Editing a nanobody against a Neorhizobium plasmid stabilization protein

The surface this nanobody covers has two parts. One is a helix on which acidic side chains sit among nonpolar ones. The other is a neighbouring patch of strands and loops, rich in leucine, with an arginine close by. Both belong to the target, a plasmid stabilization system protein from Neorhizobium. Nothing here comes from an assay: every structure and every effect on binding is a model's prediction.

Target sequence: MKYSVILSLEARLDLADLFDYLSSKTGDDFARAYIRRIMDHCNGFSTFPKRGTLRNDIEPGLRLVGYRRKATIAFRVDENTVTIARILYGGKSLTGADDVEDDEF

Starting nanobody: EVQLVESGGGLVQPGGSLTLSCAASGFTFSDFLMAWYRQAPGKKRELVAGISRAGYTFYMDSVKGRFTISRDNAKNSVYLQMNSLRAEDTAVYYCAALRRFSPEPVEYWGQGTLVTVSS

Predicted structure:
């Protein structure tokens, strides 16, 4: 079964903020490539999306999955749709993974 | 103490304009993504427009081209210019400060200001 993957407005705002941060550190080309990679990863949730840690304590149906130990993707799975709720970069992992100082960009 | 204080709501005719303002205090305003949410009767609260720390803006589809969000970090304020207002824009509008590091999106909410668009 294949799901439609959509980004919430909050997640789109998170990506814009992440782009600005990365661009300030690495330049625009690198930042665009990184954003493209994390977007491609999110689009992969179209198949077998019921993954990660379920956090009903935060919001009913919310799931968290780590991305390259530096980002956390918060999302929900409905009948035919995966909604990306947030894309959180930096700070402590919310999935319980160790803090990672190793940054590959 | 943290406060987000909205102003500028009111009654307006279709096609009219309003400017909403939100004055923030009690936190480092420039560290936050800011947004306007709205809630119409019987509906869930929804994000209308957002603005990143660097000033990148995003809008829900139904308001794009009519609404403009802006921020002034020197005045700790965020604004929503609403043009070409329609009846479906009737709602309570909330200023919100978004967390960068928590899946819960809103750290602080304002009290809300009512916008009524009617003939």
């Amino acid at each position: 079964m294949k799901y439609s993957v959509i980004l919430s407005l909050e997640a789109r705002l998170d990506l814009a903020d992440l782009f600005d941060y990365l661009s300030s550190k690495t330049g625009d080309d690198f930042a665009r490539a990184y954003i493209r990679r994390i977007m491609d990863h999110c689009n992969g949730f179209s198949t077998f999306p019921k993954r990660g840690t379920l956090r009903n304590d935060i919001e009913p149906g919310l799931r968290l999955v780590g991305y390259r130990r530096k980002a956390t993707i918060a999302f929900r799975v409905d009948e035919n749709t995966v909604t990306i709720a947030r894309i959180l970069y930096g700070g402590k992992s919310l999935t319980g993974a160790d803090d990672v100082e190793d940054d590959e960009f | 103490e943290v406060q987000l204080v909205e102003s500028g709501g009111g009654l307006v005719q279709p096609g009219g304009s309003l400017t909403l303002s939100c004055a923030a205090s009690g936190f480092t305003f420039s560290d936050f993504l800011m947004a306007w949410y709205r809630q119409a009767p019987g509906k869930k609260r929804e994000l209308v427009a957002g603005i990143s720390r660097a000033g990148y803006t995003f809008y829900m589809d139904s308001v794009k081209g009519r609404f403009t969000i802006s921020r002034d970090n020197a005045k700790n304020s965020v604004y929503l210019q609403m043009n070409s207002l329609r009846a479906e824009d009737t709602a309570v509008y909330y200023c919100a400060a978004l967390r960068r590091f928590s899946p819960e999106p809103v750290e602080y909410w304002g009290q809300g200001t009512l916008v009524t668009v009617s003939s």

Numbering runs sequentially along each chain and follows no antibody scheme. At the start, binder Leu33 in CDR1, Arg53, Ala54, Tyr56 and Phe58 in CDR2, and framework residues Tyr37 and Leu47 meet the helix, while CDR3 covers the strands and loops. Each candidate is made from, and compared with, the best design so far, called the parent.

With F58W and R100Y, binding is expected to fall far below that of the parent. In the parent, binder Phe58 rests against target Arg12, Leu13 and Ala16, and Arg100 in CDR3 grazes target Asp17, Arg86 and Leu88. The candidate cannot be placed reliably on the target, so neither new ring can be singled out as the cause.

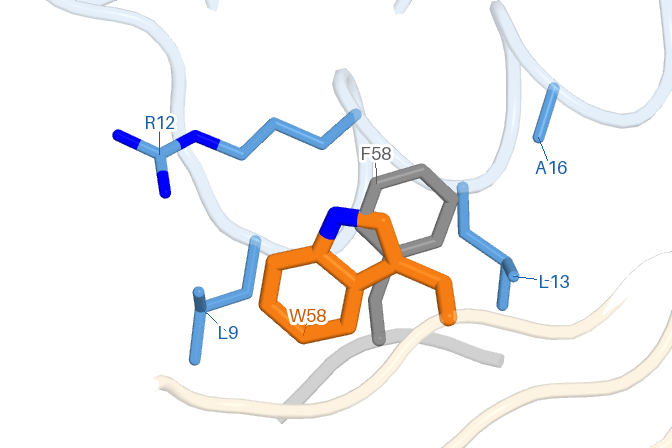
F58W beside target Leu9, Arg12, Leu13 and Ala16, with the old side chain gray, the new one orange and the target's residues blue. Throughout, dashed lines are the polar contacts of just the one model drawn; some don't hold up in repeat predictions, and the text doesn't count them.

Carrying F58Y, Y59R and R99K, the binder is predicted to bind less readily. These edits add a hydroxyl to the ring over the helix, put a charge where binder Tyr59 brushed target Leu9, and swap a CDR3 residue whose backbone hydrogen-bonds to target Arg86. No dependable complex emerges to separate their effects, and the parent stays.

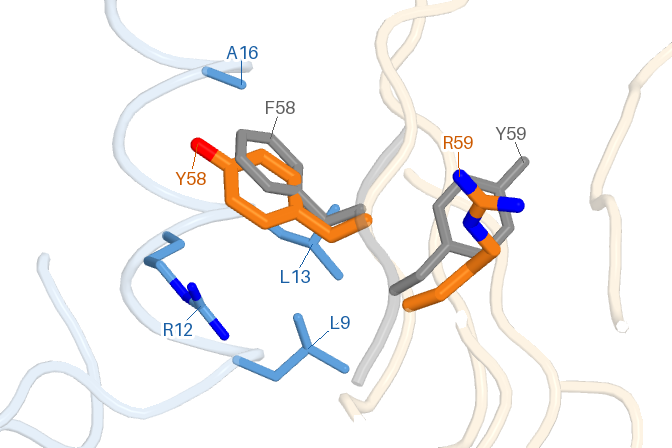
F58Y and Y59R near target Leu9, Arg12, Leu13 and Ala16.

For the Y56F candidate, predicted affinity declines. Binder Tyr56 lies against target Ala16, and the edit removes only its hydroxyl. That nonpolar contact does not explain the loss, and the new binding geometry is uncertain.

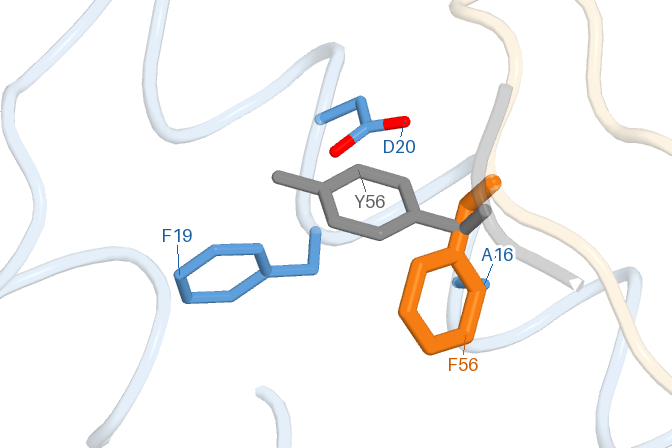
Y56F with target Ala16, Phe19 and Asp20.

The next edits are L33R and Y56F, and the modelled hold on the target is looser. Binder Leu33 sits against target Leu13 and Asp17. An arginine might pair with the aspartate but would be a poor neighbour for the leucine. There is no trustworthy structure to check this against, and Y56F is already unfavorable alone.

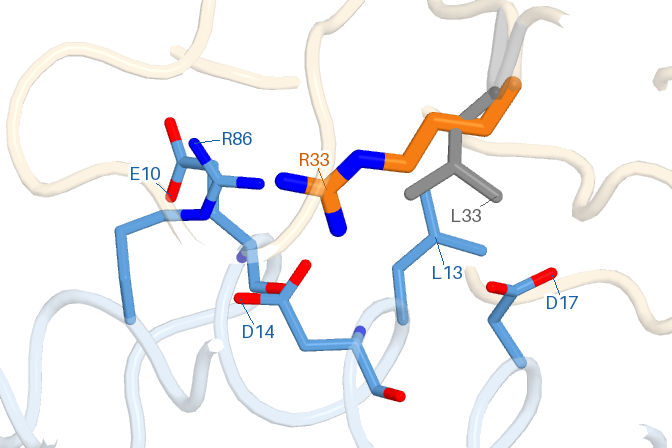
L33R, laid onto the parent's pose, among target Glu10, Leu13, Asp14, Asp17 and Arg86.

Once F101Y is made, binding is expected to stay about level with the parent. Binder Phe101 in CDR3 touches Gly91 in a target loop, and the tyrosine keeps that contact while also reaching target Lys92 and Val100. Touching more of the target need not improve a design, and the parent is retained.

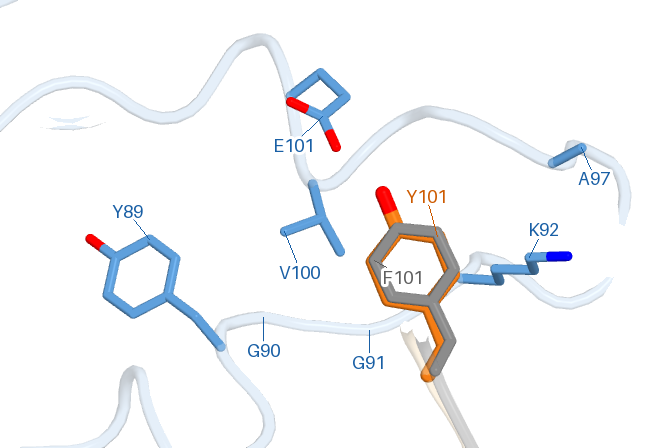
F101Y near target Tyr89, Gly90, Gly91, Lys92 and Val100.

Given L33F and P103K, the binder is predicted to bind far less readily. Binder Pro103 in CDR3 nestles among target Ile58, Leu62, Leu64, Leu88 and Leu94. Burying a lysine there would strip water from its charge, a plausible reason why no convincing complex forms, although the bulkier ring at binder position 33 may contribute.

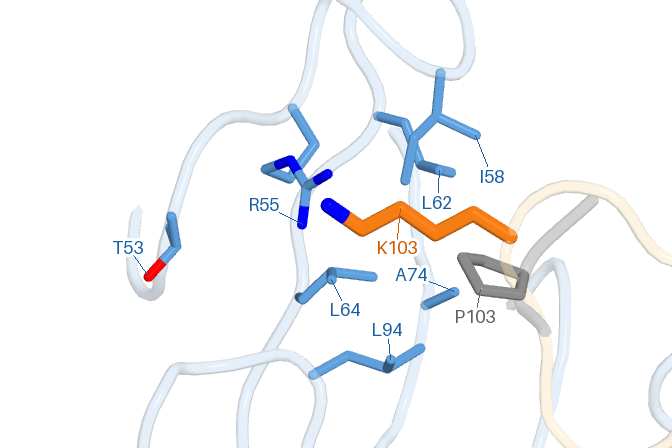
P103K, laid onto the parent's pose, with target Ile58, Leu62, Leu64 and Leu94.

For the candidate with L33I and A54L, computed affinity drops. Binder Ile33 still meets target Asp17 but loses Leu13, while binder Leu54 touches target Asp20 as the alanine did. Elsewhere, binder Ser52 gains a hydrogen bond to target Asp20 and binder Phe101 reaches target Tyr89, but binder Tyr56 leaves target Ala16. The lost nonpolar packing along the helix may outweigh the gains.

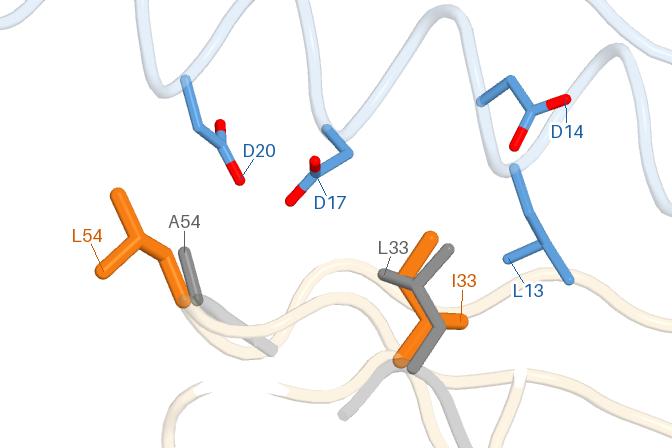
L33I and A54L with target Leu13, Asp14, Asp17 and Asp20.

The edits R53N, F101Y and S102W leave the predicted hold much looser. Asparagine cannot replace the salt bridge from binder Arg53 to target Asp17, and tryptophan adds great bulk where binder Ser102 makes a backbone hydrogen bond with target Arg86. Either could matter, but the candidate's placement is too uncertain to tell.

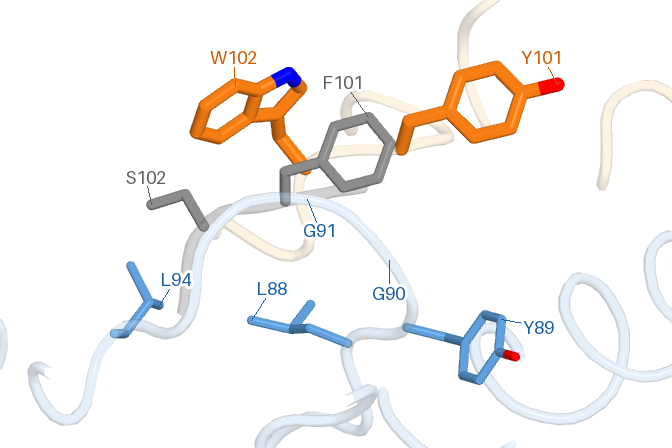
F101Y and S102W, laid onto the parent's pose, near target Leu88, Tyr89, Gly91 and Leu94.

With R53Y and L98G, binding is expected to decrease sharply. The salt bridge to target Asp17 is again removed, and CDR3 loses a leucine that lightly touched target Leu13. Glycine may also make that loop more flexible. No reliable arrangement is found, and the starting design remains the parent.

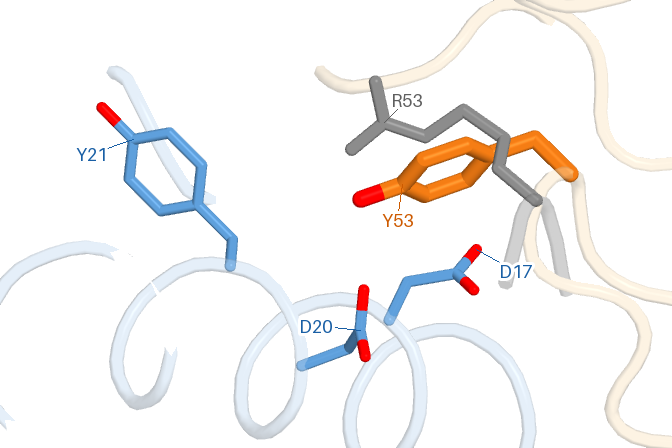
R53Y facing target Asp17, Asp20 and Tyr21.

Carrying F101Y and E104R, the binder is predicted to bind more readily. Binder Tyr101 stays on target Gly91. Where binder Glu104 leaned on target Ile58, Arg104 instead makes a backbone hydrogen bond with target Arg86. Binder Arg53 adds packing and a backbone hydrogen bond to target Asp17, and binder Leu98 settles against target Arg86. Since F101Y alone was neutral, E104R probably makes the difference, perhaps because a positive charge suits the acidic residues flanking target Ile58. This candidate becomes the parent.

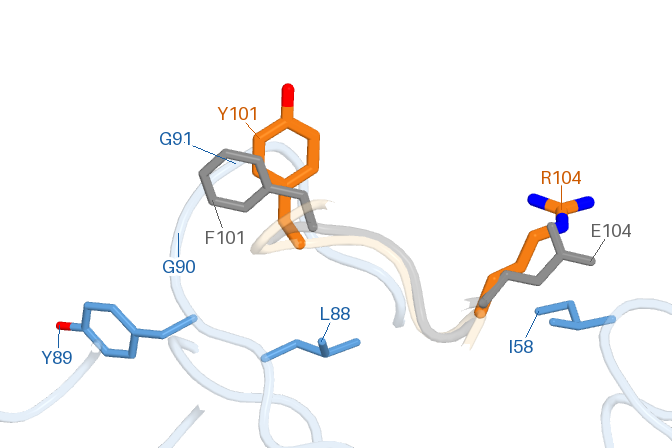
F101Y and E104R with target Ile58, Leu88, Tyr89, Gly90 and Gly91.

For E107R, predicted affinity declines steeply. Neither side chain at this CDR3 position makes a lasting contact with the target, yet binder Leu98 loses target Arg86 and binder Tyr101 shifts from target Gly91 to Lys92. The effect seems indirect: the glutamate may help shape an arginine-rich loop. The edit is dropped.

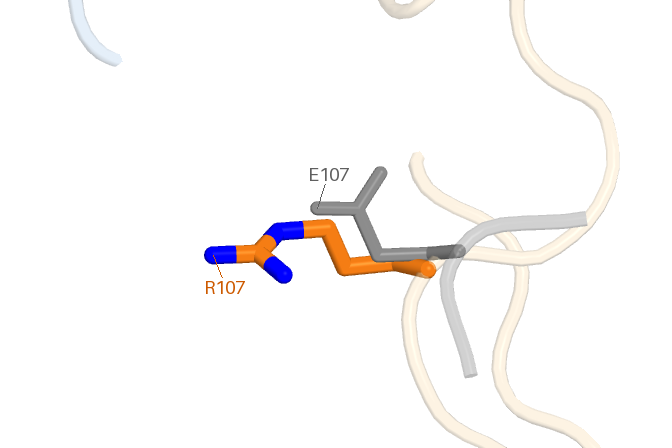
E107R, with no target residue close enough to be drawn.

The edit L98I makes the modelled hold looser. In the parent, binder Leu98 presses on target Glu10 and Arg86, whereas isoleucine, which branches nearer the backbone, only skims target Leu13 and Arg86. Binder Arg53 also loses its packing against target Asp17, though binder Tyr101 gains target Tyr89. In this parent, leucine's shape appears to fit better, and it stays.

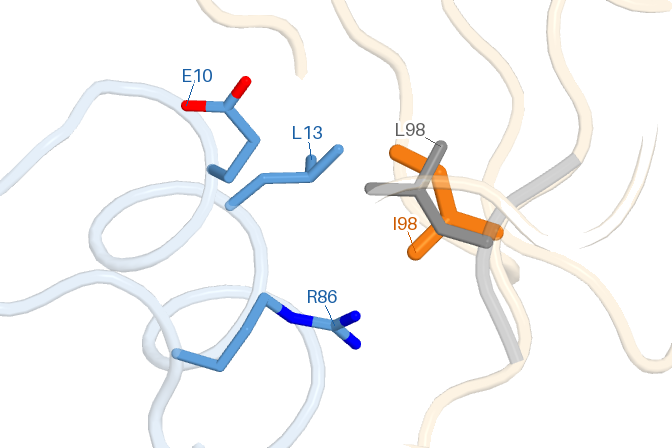
L98I beside target Glu10, Leu13 and Arg86.

Once S52A, Y56F and R99G are made, binding is expected to increase. Binder Ala52 touches target Asp17 as the serine did, and binder Phe56 covers target Ala16 as well as Asp20, the tyrosine's partner in this parent. Binder Gly99 keeps the backbone hydrogen bond to target Arg86 while removing a positive charge from its vicinity. Binder Arg104 now lies against target Ile58 and hydrogen-bonds to its backbone. No edit can be credited separately, and all three are carried forward, including Y56F, which was unfavorable alone in the starting design.

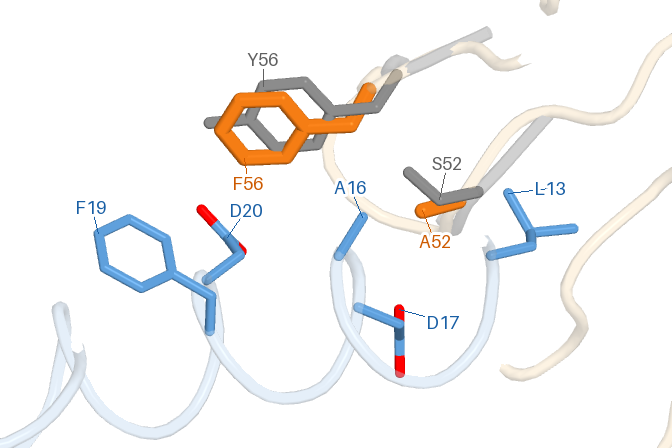
Y56F and S52A with target Leu13, Ala16, Asp17 and Asp20.

Given F56H, the binder is predicted to bind more readily. Binder Phe56 simply rested on target Ala16 and Asp20. Histidine keeps a flat ring against the alanine and forms a hydrogen bond with the aspartate, so it probably suits both the nonpolar and the acidic side of this spot. His56 joins the parent.

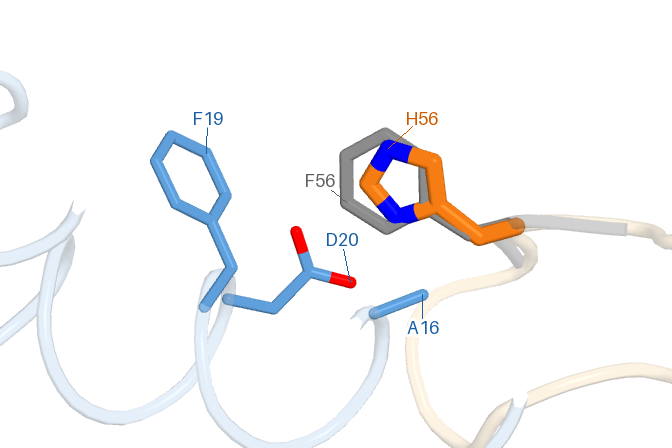
F56H with target Ala16, Phe19 and Asp20.

For the candidate with R53N, H56K and S102W, computed affinity falls a long way. Binder Asn53 hardly reaches target Asp17, Lys56 keeps target Ala16 but lacks the hydrogen bond to target Asp20, and Trp102 loses the backbone bond to target Arg86. Binder Tyr101 also leaves target Gly91, and binder Pro105 moves from target Glu59 to Glu10. Losing polar links on both parts of the surface is the likely cost.

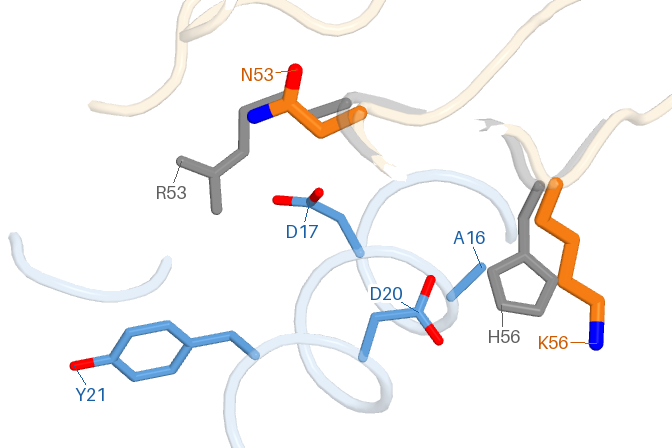
H56K and R53N near target Ala16, Asp17, Asp20 and Tyr21.

The next edits are F58G and L98I, and the predicted hold is tighter. Binder Gly58 gives up the ring's packing on target Arg12, Leu13 and Ala16, leaving only faint contact with Leu9 and Leu13, and binder Ile98 just grazes target Arg86. Binder Pro105 trades target Glu59 for Glu10 and Arg86, while binder Arg104 loses its backbone bond to that arginine. These contacts do not readily explain the gain, especially as L98I alone was unfavorable earlier, though the binder may be settling differently. Both edits pass into the parent.

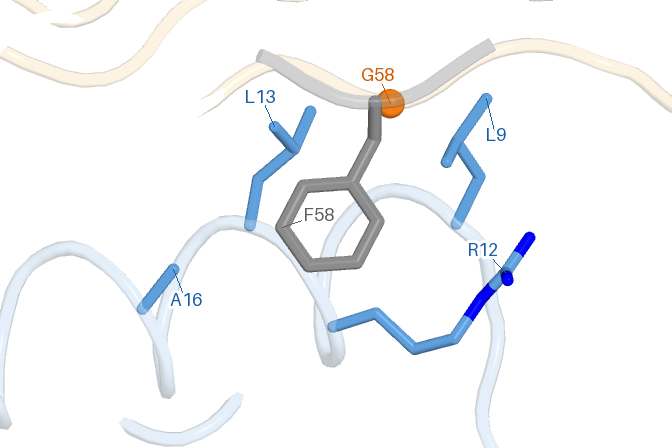
F58G beside target Leu9, Arg12, Leu13 and Ala16.

With G50A, I98Q and R100L, binding is expected to drop well below the parent's. All three binder positions made only light contact: Gly50 with target Leu13, Ile98 with target Arg86, and Arg100 with target Asp17, Arg86, Leu88 and Tyr89. The candidate has no well-defined placement, so the cause is unresolved, but light contact evidently does not guarantee freedom to edit.

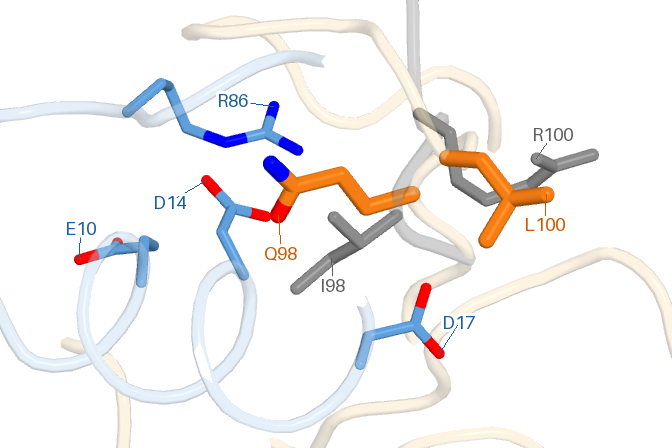
R100L and I98Q, laid onto the parent's pose, with target Glu10, Asp14, Asp17 and Arg86.

Carrying I98E and S102T, the binder is predicted to bind much less readily. Binder Glu98 could be repelled by target Glu10 despite the nearby Arg86, and threonine's extra methyl could disturb the backbone bond from binder position 102 to that arginine. Without a credible complex, both ideas remain conjecture.

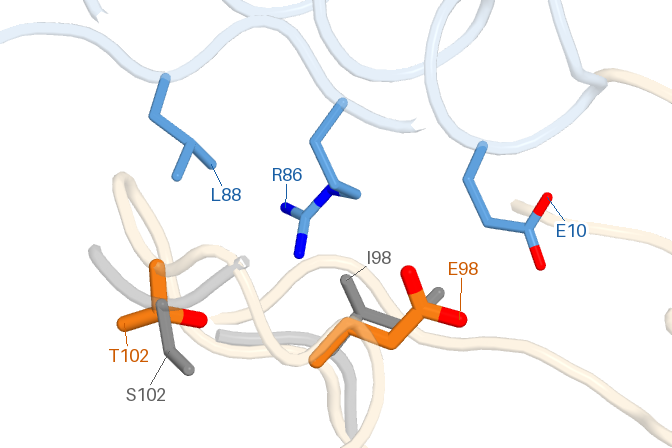
S102T and I98E, laid onto the parent's pose, near target Glu10, Arg86 and Leu88.

For the candidate with L33K, R53Y and H56D, predicted affinity declines greatly. Binder Lys33 keeps leucine's contacts and forms salt bridges with target Asp14 and Asp17, but comes close to the positive target Arg86. Binder Tyr53 merely rests on Asp17, and binder Asp56 replaces a hydrogen bond to target Asp20 with a like charge. Binder Ala52 and Pro105 lose contact with target Asp17 and Arg86, respectively, while binder Pro103 gains target Leu62 and binder Arg104 regains its bond to Arg86. The new salt bridges apparently cannot repay the repulsions and lost bonds.

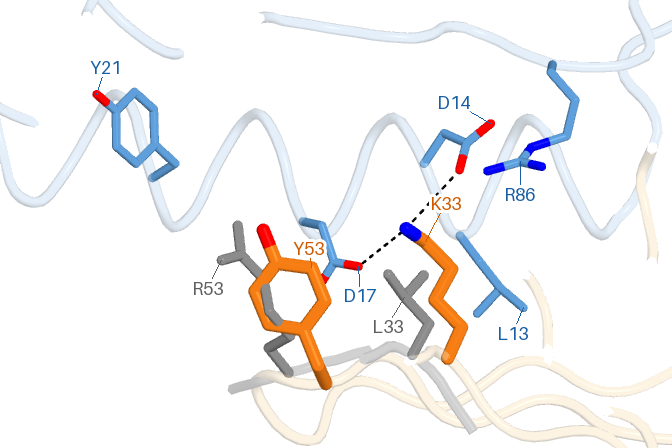
L33K and R53Y with target Leu13, Asp14, Asp17, Tyr21 and Arg86.

The best design overall is the parent produced by F58G and L98I. Relative to the start it carries S52A, Y56H, F58G, L98I, R99G, F101Y and E104R, and it is predicted to bind far better. Its interface is modelled with confidence, although framework Lys64 of the binder sits near the like charge of target Arg12.

Final nanobody: EVQLVESGGGLVQPGGSLTLSCAASGFTFSDFLMAWYRQAPGKKRELVAGIARAGHTGYMDSVKGRFTISRDNAKNSVYLQMNSLRAEDTAVYYCAAIGRYSPRPVEYWGQGTLVTVSS

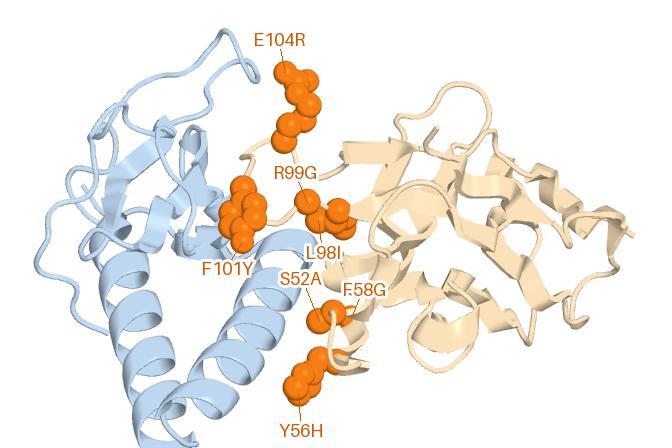
The whole final complex, with the target pale blue, the binder pale orange and the side chains that differ from the start as orange spheres.

Along the target's helix, the predictions favor nonpolar packing combined with well-placed partners for the acids. Binder Leu33 covers target Leu13, Arg53 pairs with target Asp17, and His56 offers a ring to target Ala16 and a hydrogen bond to target Asp20. Alanines at binder positions 52 and 54 fit against those aspartates, and position 58 can do without a ring, at least alongside Ile98. Binder Tyr37 and Leu47 meet target Glu10, though no candidate tests them.

Over the strands and loops, the predictions favor a CDR3 that seats Pro103 in the leucine-rich patch and holds target Arg86 through backbone hydrogen bonds from small residues, Gly99 and Ser102. They also favor a nonpolar side chain at binder position 98, arginine at 104 beside target Ile58, and glutamate over arginine at 107. The designs they disfavor put a charge at binder position 33, 56 or 103, enlarge Ser102 or give up Arg53, although each of these warnings comes from edits made in combination.